The target was a HicB family antitoxin from a type II toxin-antitoxin system of a Chloroflexota bacterium, possibly a single domain of it, with this sequence: MKRSLDDYLSLRYEFHVIPDPDGLPAYVVLFPDLPGCLTQVERLDEVIPMAEDVRRLWLETAYEQGLEIPLPGSQAAAQLAST

Its site spanned a helical surface bearing both hydrophobic and charged side chains, together with neighbouring strands and loops. The binder was an antibody Fv, which began as: VH: EVQLVQSGAEVKKPGESLKISCKGSGYSFTYHYIGWVRQMPGKGLEWMGIIIPRRSRKRYSPSFQGQVTISADKSISTAYLQWSSLKASDTAMYYCARPFGSPTTLQFWGQGTLVTVSS VL: DIQMTQSPSSLSASVGDRVTITCRASQSIDDLLNWYQQKPGKAPKLLIYAASRLLSGVPSRFSGSGSGTDFTLTISSLQPEDFATYYCQQVGFVGSTFGQGTKVEVK

Predicted structure:
Amino acid sequence: MKRSLDDYLSLRYEFHVIPDPDGLPAYVVLFPDLPGCLTQVERLDEVIPMAEDVRRLWLETAYEQGLEIPLPGSQAAAQLAST
Amino acid sequence: EVQLVQSGAEVKKPGESLKISCKGSGYSFTYHYIGWVRQMPGKGLEWMGIIIPRRSRKRYSPSFQGQVTISADKSISTAYLQWSSLKASDTAMYYCARPFGSPTTLQFWGQGTLVTVSS
Amino acid sequence: DIQMTQSPSSLSASVGDRVTITCRASQSIDDLLNWYQQKPGKAPKLLIYAASRLLSGVPSRFSGSGSGTDFTLTISSLQPEDFATYYCQQVGFVGSTFGQGTKVEVK
């Protein structure tokens, strides 16, 4: 049984907010469980809305492509096992 | 089916203004970014910038900051690229694109709008 | 900006050849690299995202590898429809930049 897009959109994916590693006056918002899912914000008050927007973008477009969508915690669990 | 339809080719003179359009269909326009890419004749691809219509939030490549204006009208699912004063060096093909995954990974492309600026 | 340098700028190949194109970033971009194909008069087509992941419908003869600063696109057995220009693109932390392109021509 395959999950629907709405099922994926309802899952709770963690995201990280880190200073731009290149030293620019910005922050990177990224989803470790969703490969390539990131955006940049210049102010911290943009974090929540832009995280939601990029998560939705990633899930919708991966779903359209029929790609396998990782479940929440898949990357975090793998990272812990490797340490 | 996701489609991006761009406005037609333009022939302009230096100093004129121009606003070209990119109309999206087959998806939720408000929630998706629209990016713009320039390709000068015989040259490679240049990322110009991106807008998310829901927030009217945009980001420009440093090379294009202050050179163009990116905007969108959610009510008609249309993004725009605009010059206040064209230069001959603006002669190029301009593509709009809707991303996949990250905001700048561009999957669905418009057909392109050729802009020719000459005396 | 992060500079993306492709090698070679052009190459000549025959159908059936193995083709390798490289892309180097001026600083680490992890796996935040895409590959595009563009044929004359057409919009670019996204082939690979996240350095190595193929989009649906892209032939399996295309593969990508690398992380950090050095990346490769490989076409394992060139087909007639693969003659085109290929671009890498970084989609990392400073927005985006493309490599200058690699033209794959008929030998």

All structures and effects described here were computed by modelling the interface, and none was confirmed by experiment. Binder residues are marked VH or VL and numbered sequentially along each chain, while unmarked residues belong to the target. Each mutant was compared with the parent sequence, meaning the best design up to that point.

The first mutant changed VH phenylalanine 100 to leucine and VL arginine 53 to lysine. The phenylalanine had rested against Thr61, Gln65 and Leu67, and the arginine against Pro35. This mutant was predicted to bind far worse. No reliable complex was modelled, so the cause was uncertain, but leucine may have been a poor substitute for the broad aromatic ring.

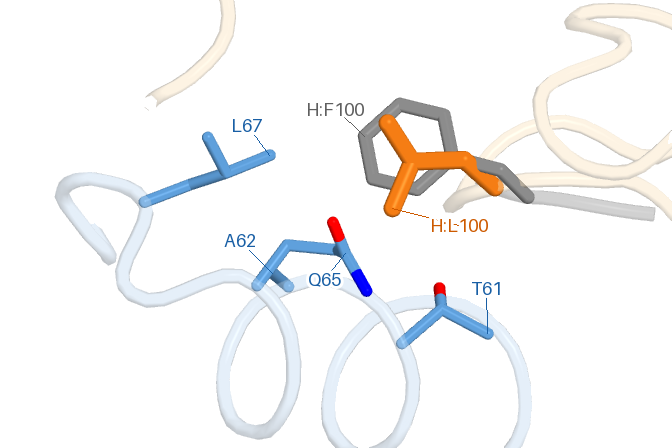
VH phenylalanine 100 to leucine, with the old side chain in gray, the new one in orange and target Thr61, Ala62, Gln65 and Leu67 in blue. Here and below, any dashes link polar atoms that lie close in one sampled model; only those that persist from model to model count as bonds in the text.

Next, VL leucine 55 to serine was paired with VL valine 94 to leucine. The former residue had touched Gln65, and the latter Asp22 and Leu24. The pair was expected to reduce affinity. VL Leu94 kept Leu24 and made a backbone hydrogen bond to Gln40, but VL Ser55 had no lasting contact, suggesting that it was too small to cover Gln65.

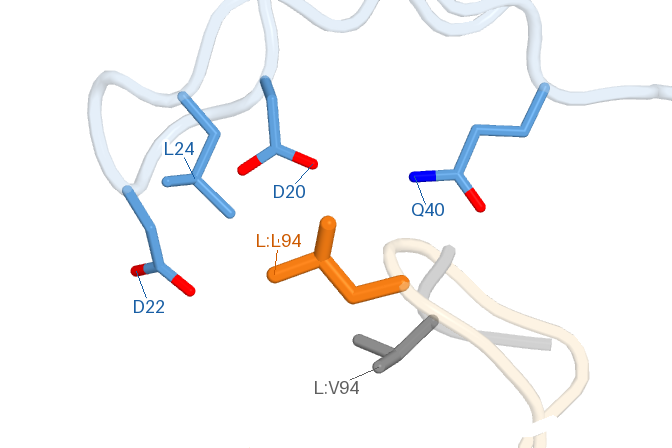
VL valine 94 to leucine, beside target Asp20, Asp22, Leu24 and Gln40.

VH phenylalanine 100 to leucine was then combined with VL valine 94 to threonine, altering the ring on Thr61, Gln65 and Leu67 and the side chain on Asp22 and Leu24. The result was a much poorer predicted binder, which could not be placed with confidence. Two such mutants now shared VH Leu100, implicating the missing ring without isolating it.

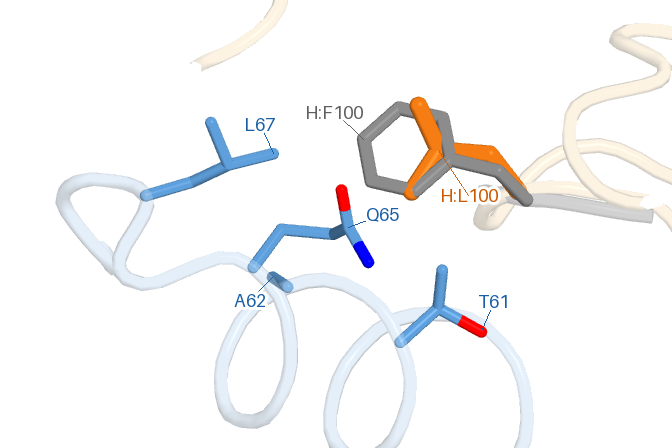
VH phenylalanine 100 to leucine, among target Thr61, Ala62, Gln65 and Leu67.

Another mutant changed VH proline 103 to isoleucine and VL valine 91 to tryptophan. The proline had lain on Val54 and Leu57, while the valine only grazed Leu38. These changes were predicted to weaken binding greatly. No dependable structure emerged, although losing proline's restraint on the loop or crowding the interface with tryptophan could have been responsible.

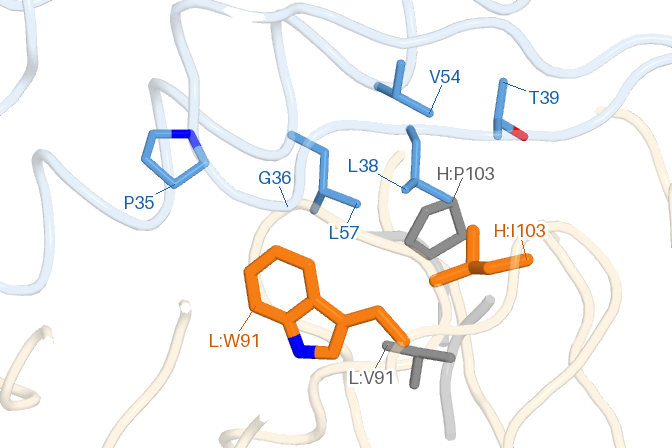
VH proline 103 to isoleucine and VL valine 91 to tryptophan, near target Leu38, Thr39, Val54 and Leu57.

VH tyrosine 31 to aspartate was tried with VL glycine 92 to methionine. The tyrosine had leaned on Arg56, and the glycine backbone had hydrogen-bonded to Gln40. This mutant was predicted to bind better and became the parent sequence. VH Asp31 made no stable contact, and VL Met92 kept the backbone bond. VH Arg59 and VL Val91 gained hydrogen bonds with Gln40, while VL Val94 left Asp22 and Leu24. Firmer pairing with the Gln40 strand may have explained the gain, though neither change could be credited alone.

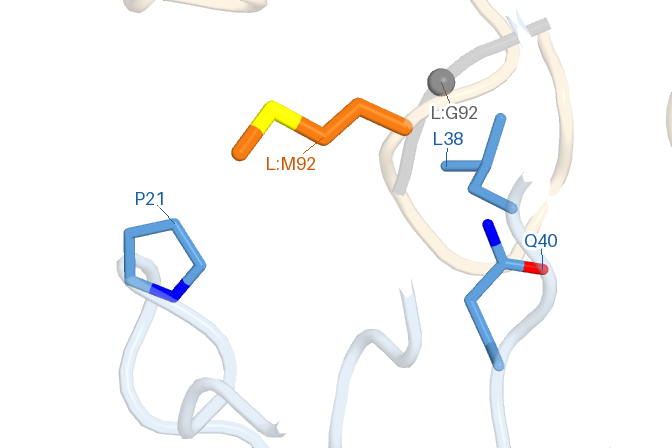
VL glycine 92 to methionine, with target Pro21, Leu38 and Gln40.

The following mutant combined VH glycine 101 to leucine, VL aspartate 30 to leucine and VL valine 94 to leucine. The glycine backbone had bonded to Thr61, the aspartate had no regular partner, and the valine now sat against Gln40. The combination was a poorer predicted binder. VH Leu101 touched Trp58, Thr61, Ala62 and Leu67 but lost the hydrogen bond, and both new VL leucines merely brushed the target. The added packing apparently did not repay the loss of glycine's close backbone approach.

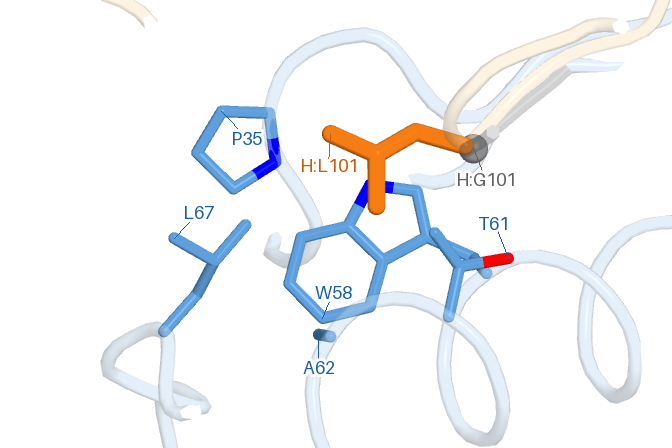
VH glycine 101 to leucine, near target Pro35, Trp58, Thr61, Ala62 and Leu67.

VH glycine 101 to leucine and VL valine 94 to leucine were also tested as a pair, again replacing partners of Thr61 and Gln40. This mutant was predicted to bind worse, so the change at VL position 30 was not needed for a loss. The binder shifted, with VL Leu94 lying along Leu38, Thr39 and Gln40. VH Leu101 again traded its backbone bond for packing, a plausible shared cause.

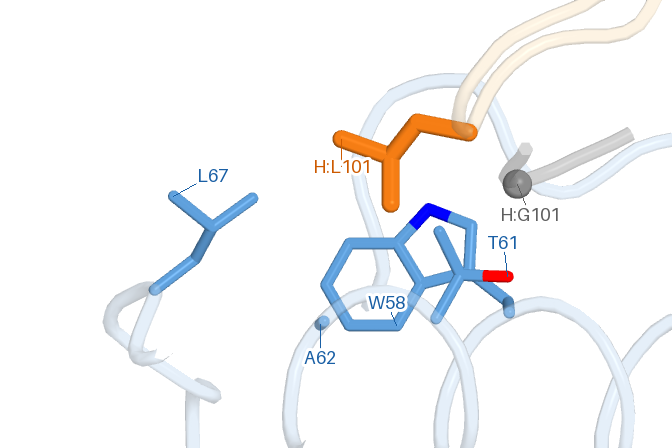
VH glycine 101 to leucine, with target Trp58, Thr61, Ala62 and Leu67.

VH glutamine 107 to glutamate came next, together with VL valine 91 to isoleucine. The glutamine had scarcely reached Gln65, and the valine backbone had bonded to Gln40. The changes were expected to enhance affinity, and both entered the parent sequence. VH Glu107 hydrogen-bonded to Gln65, while VL Ile91 kept its backbone bond and packed against Leu38. A carboxylate is a good acceptor for an amide, and isoleucine adds modest hydrophobic bulk, so either could have helped.

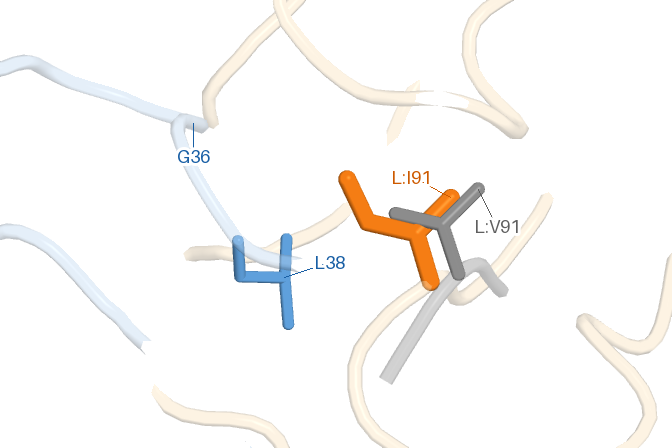
VL valine 91 to isoleucine, beside target Gly36 and Leu38.

A further mutant changed VL serine 56 to tyrosine, VL phenylalanine 93 to isoleucine and VL valine 94 to lysine. The serine backbone had bonded to Gln65, the phenylalanine had covered Pro21, and the valine had touched Gln40. It was predicted to bind much worse. VL Lys94 formed a salt bridge with Asp22, but VL Tyr56 and VL Ile93 made only glancing contacts. The new charge pair probably could not offset the lost hydrogen bonding and ring packing.

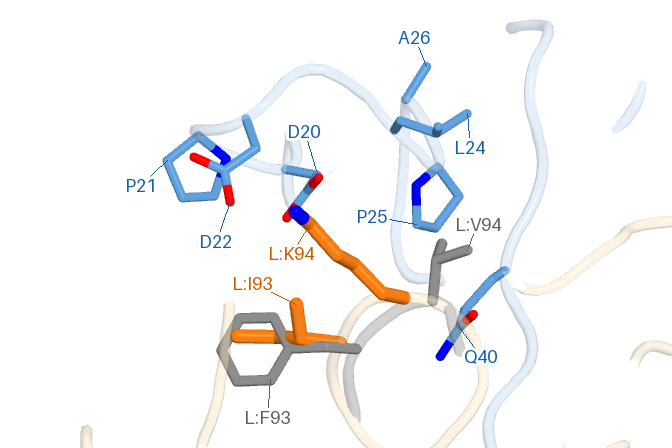
VL valine 94 to lysine and VL phenylalanine 93 to isoleucine, near target Asp20, Pro21, Asp22 and Gln40.

VH arginine 57 to tyrosine was then joined with VL leucine 32 to phenylalanine and VL valine 94 to leucine. The arginine had formed a salt bridge with Glu46, bonded to the Gln40 backbone and touched Met50. The leucine had lain on Gly36 and Leu38, and the valine on Gln40. This mutant was a better predicted binder and became the parent sequence. VH Tyr57 packed against Glu46 and Met50, VL Phe32 extended its predecessor's contacts to target Leu30, and VL Leu94 reached Leu24. Broader nonpolar coverage may have outweighed the arginine's polar bonds, even though VH Glu107 now lay close to the similarly charged Glu64.

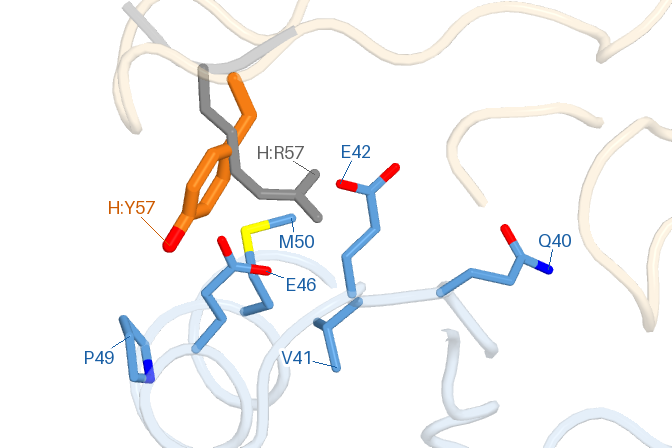
VH arginine 57 to tyrosine, with target Gln40, Glu46, Pro49 and Met50.

The next changes were VH isoleucine 52 to tyrosine and VH glycine 101 to leucine, at residues that had touched Met50 and bonded to Thr61, respectively. They were predicted to weaken binding. VH Tyr52 reached Met50 and Asp53, and VH Leu101 again packed without the backbone bond. The salt bridge from VH Arg98 to Glu64 disappeared, as did packing of VH Tyr33 and VH Pro103 on Leu57, suggesting that the extra bulk displaced neighbouring residues.

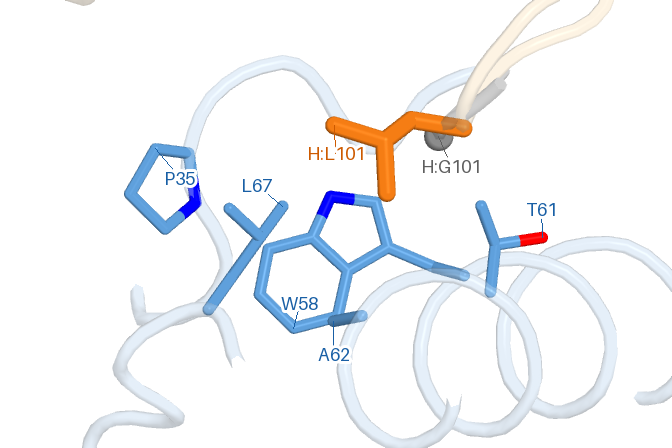
VH glycine 101 to leucine, among target Pro35, Trp58, Thr61, Ala62 and Leu67.

VH tyrosine 33 to alanine accompanied VH serine 102 to threonine. The tyrosine had rested on Leu57, while the serine lightly touched Gly36, Leu38, Val54 and Leu57. The pair was expected to reduce affinity sharply, and no trustworthy arrangement of the complex was found. Alanine may have uncovered Leu57, or the branched threonine may have lacked room.

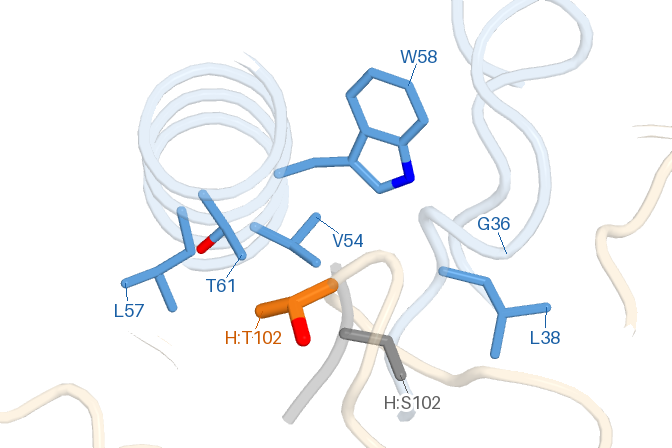
VH serine 102 to threonine, near target Gly36, Leu38, Val54 and Leu57.

Another mutant changed VH glycine 101 to tyrosine and VL phenylalanine 32 to tryptophan. The glycine had bonded to Thr61, and the phenylalanine had covered target Leu30, Gly36 and Leu38. It was a far poorer predicted binder. VL Trp32 added Cys37 to those contacts, and VH Tyr101 touched Trp58, Thr61, Ala62 and Leu67. However, the Thr61 bond vanished, VH Phe100 left Leu67 and VH Pro103 left Leu57, consistent with a large side chain at VH position 101 unseating the loop.

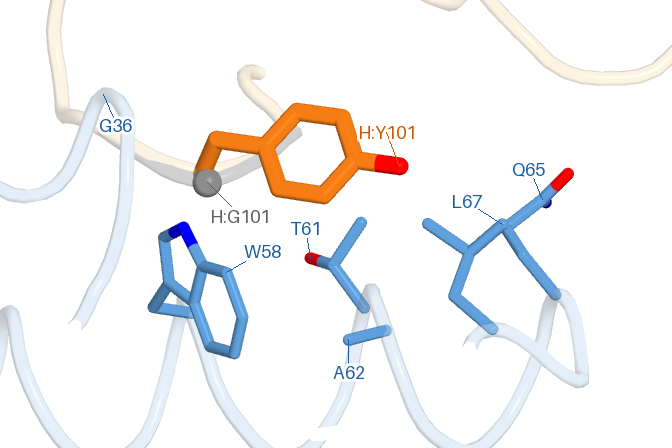
VH glycine 101 to tyrosine, with target Trp58, Thr61, Ala62 and Leu67.

VH arginine 54 to threonine was examined with VL tyrosine 49 to arginine. The original arginine had formed a salt bridge with Asp53, and the framework tyrosine had lain against Leu67. This mutant was predicted to bind worse. VH Thr54 had no persistent contact, while VL Arg49 bonded to the Pro35 backbone. That bond probably did not make up for the lost charge pair and hydrophobic contact.

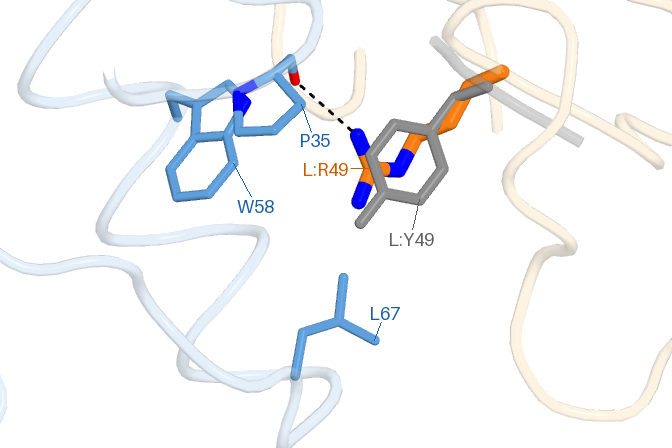
VL tyrosine 49 to arginine, beside target Pro35, Trp58 and Leu67.

VH threonine 30 to alanine was paired with VL leucine 55 to glutamine. The threonine had no consistent target partner, whereas the leucine had packed against Gln65. The changes were expected to reduce affinity. VH Ala30 remained unengaged, VL Gln55 only skimmed Gln65, and VL Ser56 lost its backbone bond to that residue. As with serine earlier, a polar residue at VL position 55 seemed to support Gln65 less well than leucine.

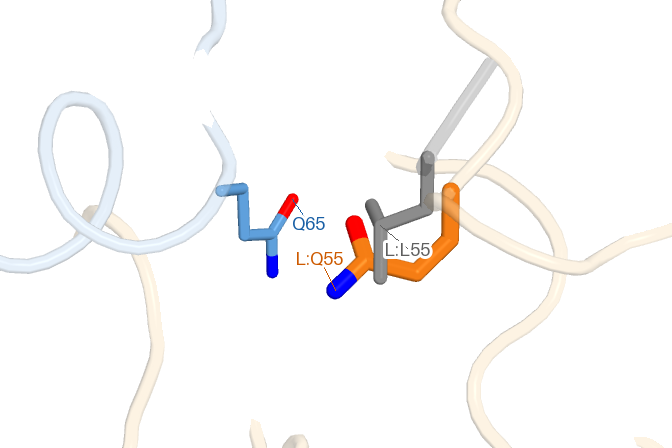
VL leucine 55 to glutamine, next to target Gln65.

VH phenylalanine 100 to tyrosine was combined with VL leucine 54 to lysine. The ring had contacted Thr61, Gln65 and Leu67, and the leucine had just reached Leu67. The mutant was a poorer predicted binder. VH Tyr100 kept the ring's contacts and added Ala62, while VL Lys54 had no steady partner, so the contacts did not clearly explain the loss.

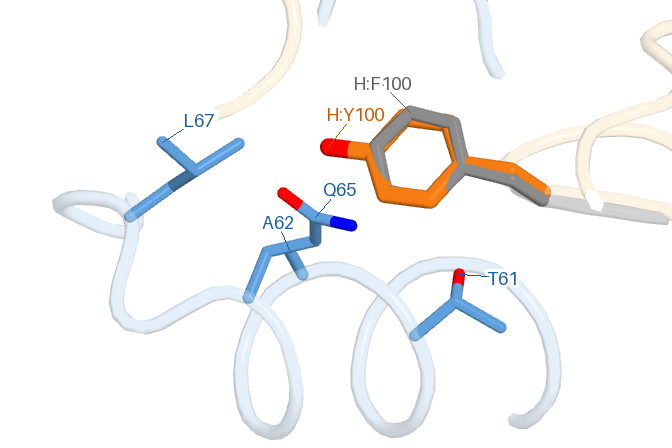
VH phenylalanine 100 to tyrosine, with target Thr61, Ala62, Gln65 and Leu67.

The best design overall carried Asp31, Tyr57 and Glu107 in VH, and Phe32, Ile91, Met92 and Leu94 in VL. It had a confidently modelled interface and was predicted to bind far better than the starting design. Its sequence was: VH: EVQLVQSGAEVKKPGESLKISCKGSGYSFTDHYIGWVRQMPGKGLEWMGIIIPRRSYKRYSPSFQGQVTISADKSISTAYLQWSSLKASDTAMYYCARPFGSPTTLEFWGQGTLVTVSS VL: DIQMTQSPSSLSASVGDRVTITCRASQSIDDFLNWYQQKPGKAPKLLIYAASRLLSGVPSRFSGSGSGTDFTLTISSLQPEDFATYYCQQIMFLGSTFGQGTKVEVK

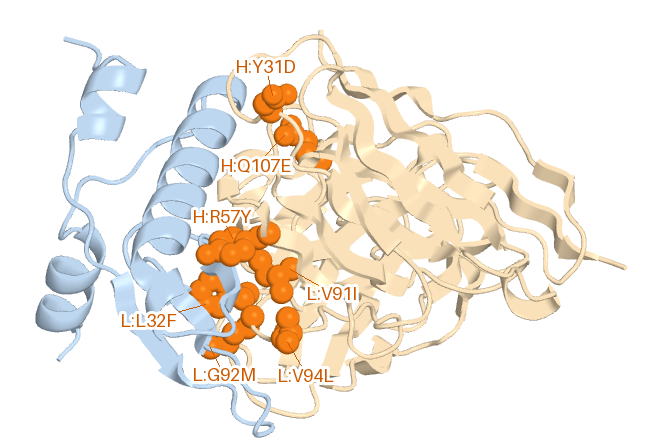
The whole final complex, with the target in pale blue, the binder in pale orange and the side chains that differ from the start as orange spheres.

Because changes always came in groups, the preferences at single positions remained inferences. Against the helical surface, the predictions favored a closely fitted VH CDR3, with VH Phe100 over Thr61, Gln65 and Leu67, VH Gly101 bonding through its backbone to Thr61, and VH Pro103 joining the aromatic VH Tyr33 on Leu57. They favored positive charges at VH Arg54 and VH Arg55 for Asp53 and at VH Arg98 for Glu64, with packing from VH Ile52 and VH Tyr57 on Met50. Gln65 was best served by the nonpolar VL Leu55 and by hydrogen bonds from VL Ser56 and VH Glu107.

Along the strands and loops, the predictions favored backbone bonds from VL Ile91 and VL Met92 to Gln40, together with hydrophobic cover from VL Phe32 on target Leu30 and Leu38, VL Phe93 on Pro21 and Val28, VL Leu94 on Leu24 and VL Tyr49 on Leu67. They disfavored mutants that enlarged VH Gly101, replaced VH Phe100, made VL position 55 polar, or removed the rings at VH positions 33 and 103 or VL positions 49 and 93. Added bulk was favored mainly where it extended nonpolar contact while leaving the binder's backbone hydrogen bonds in place.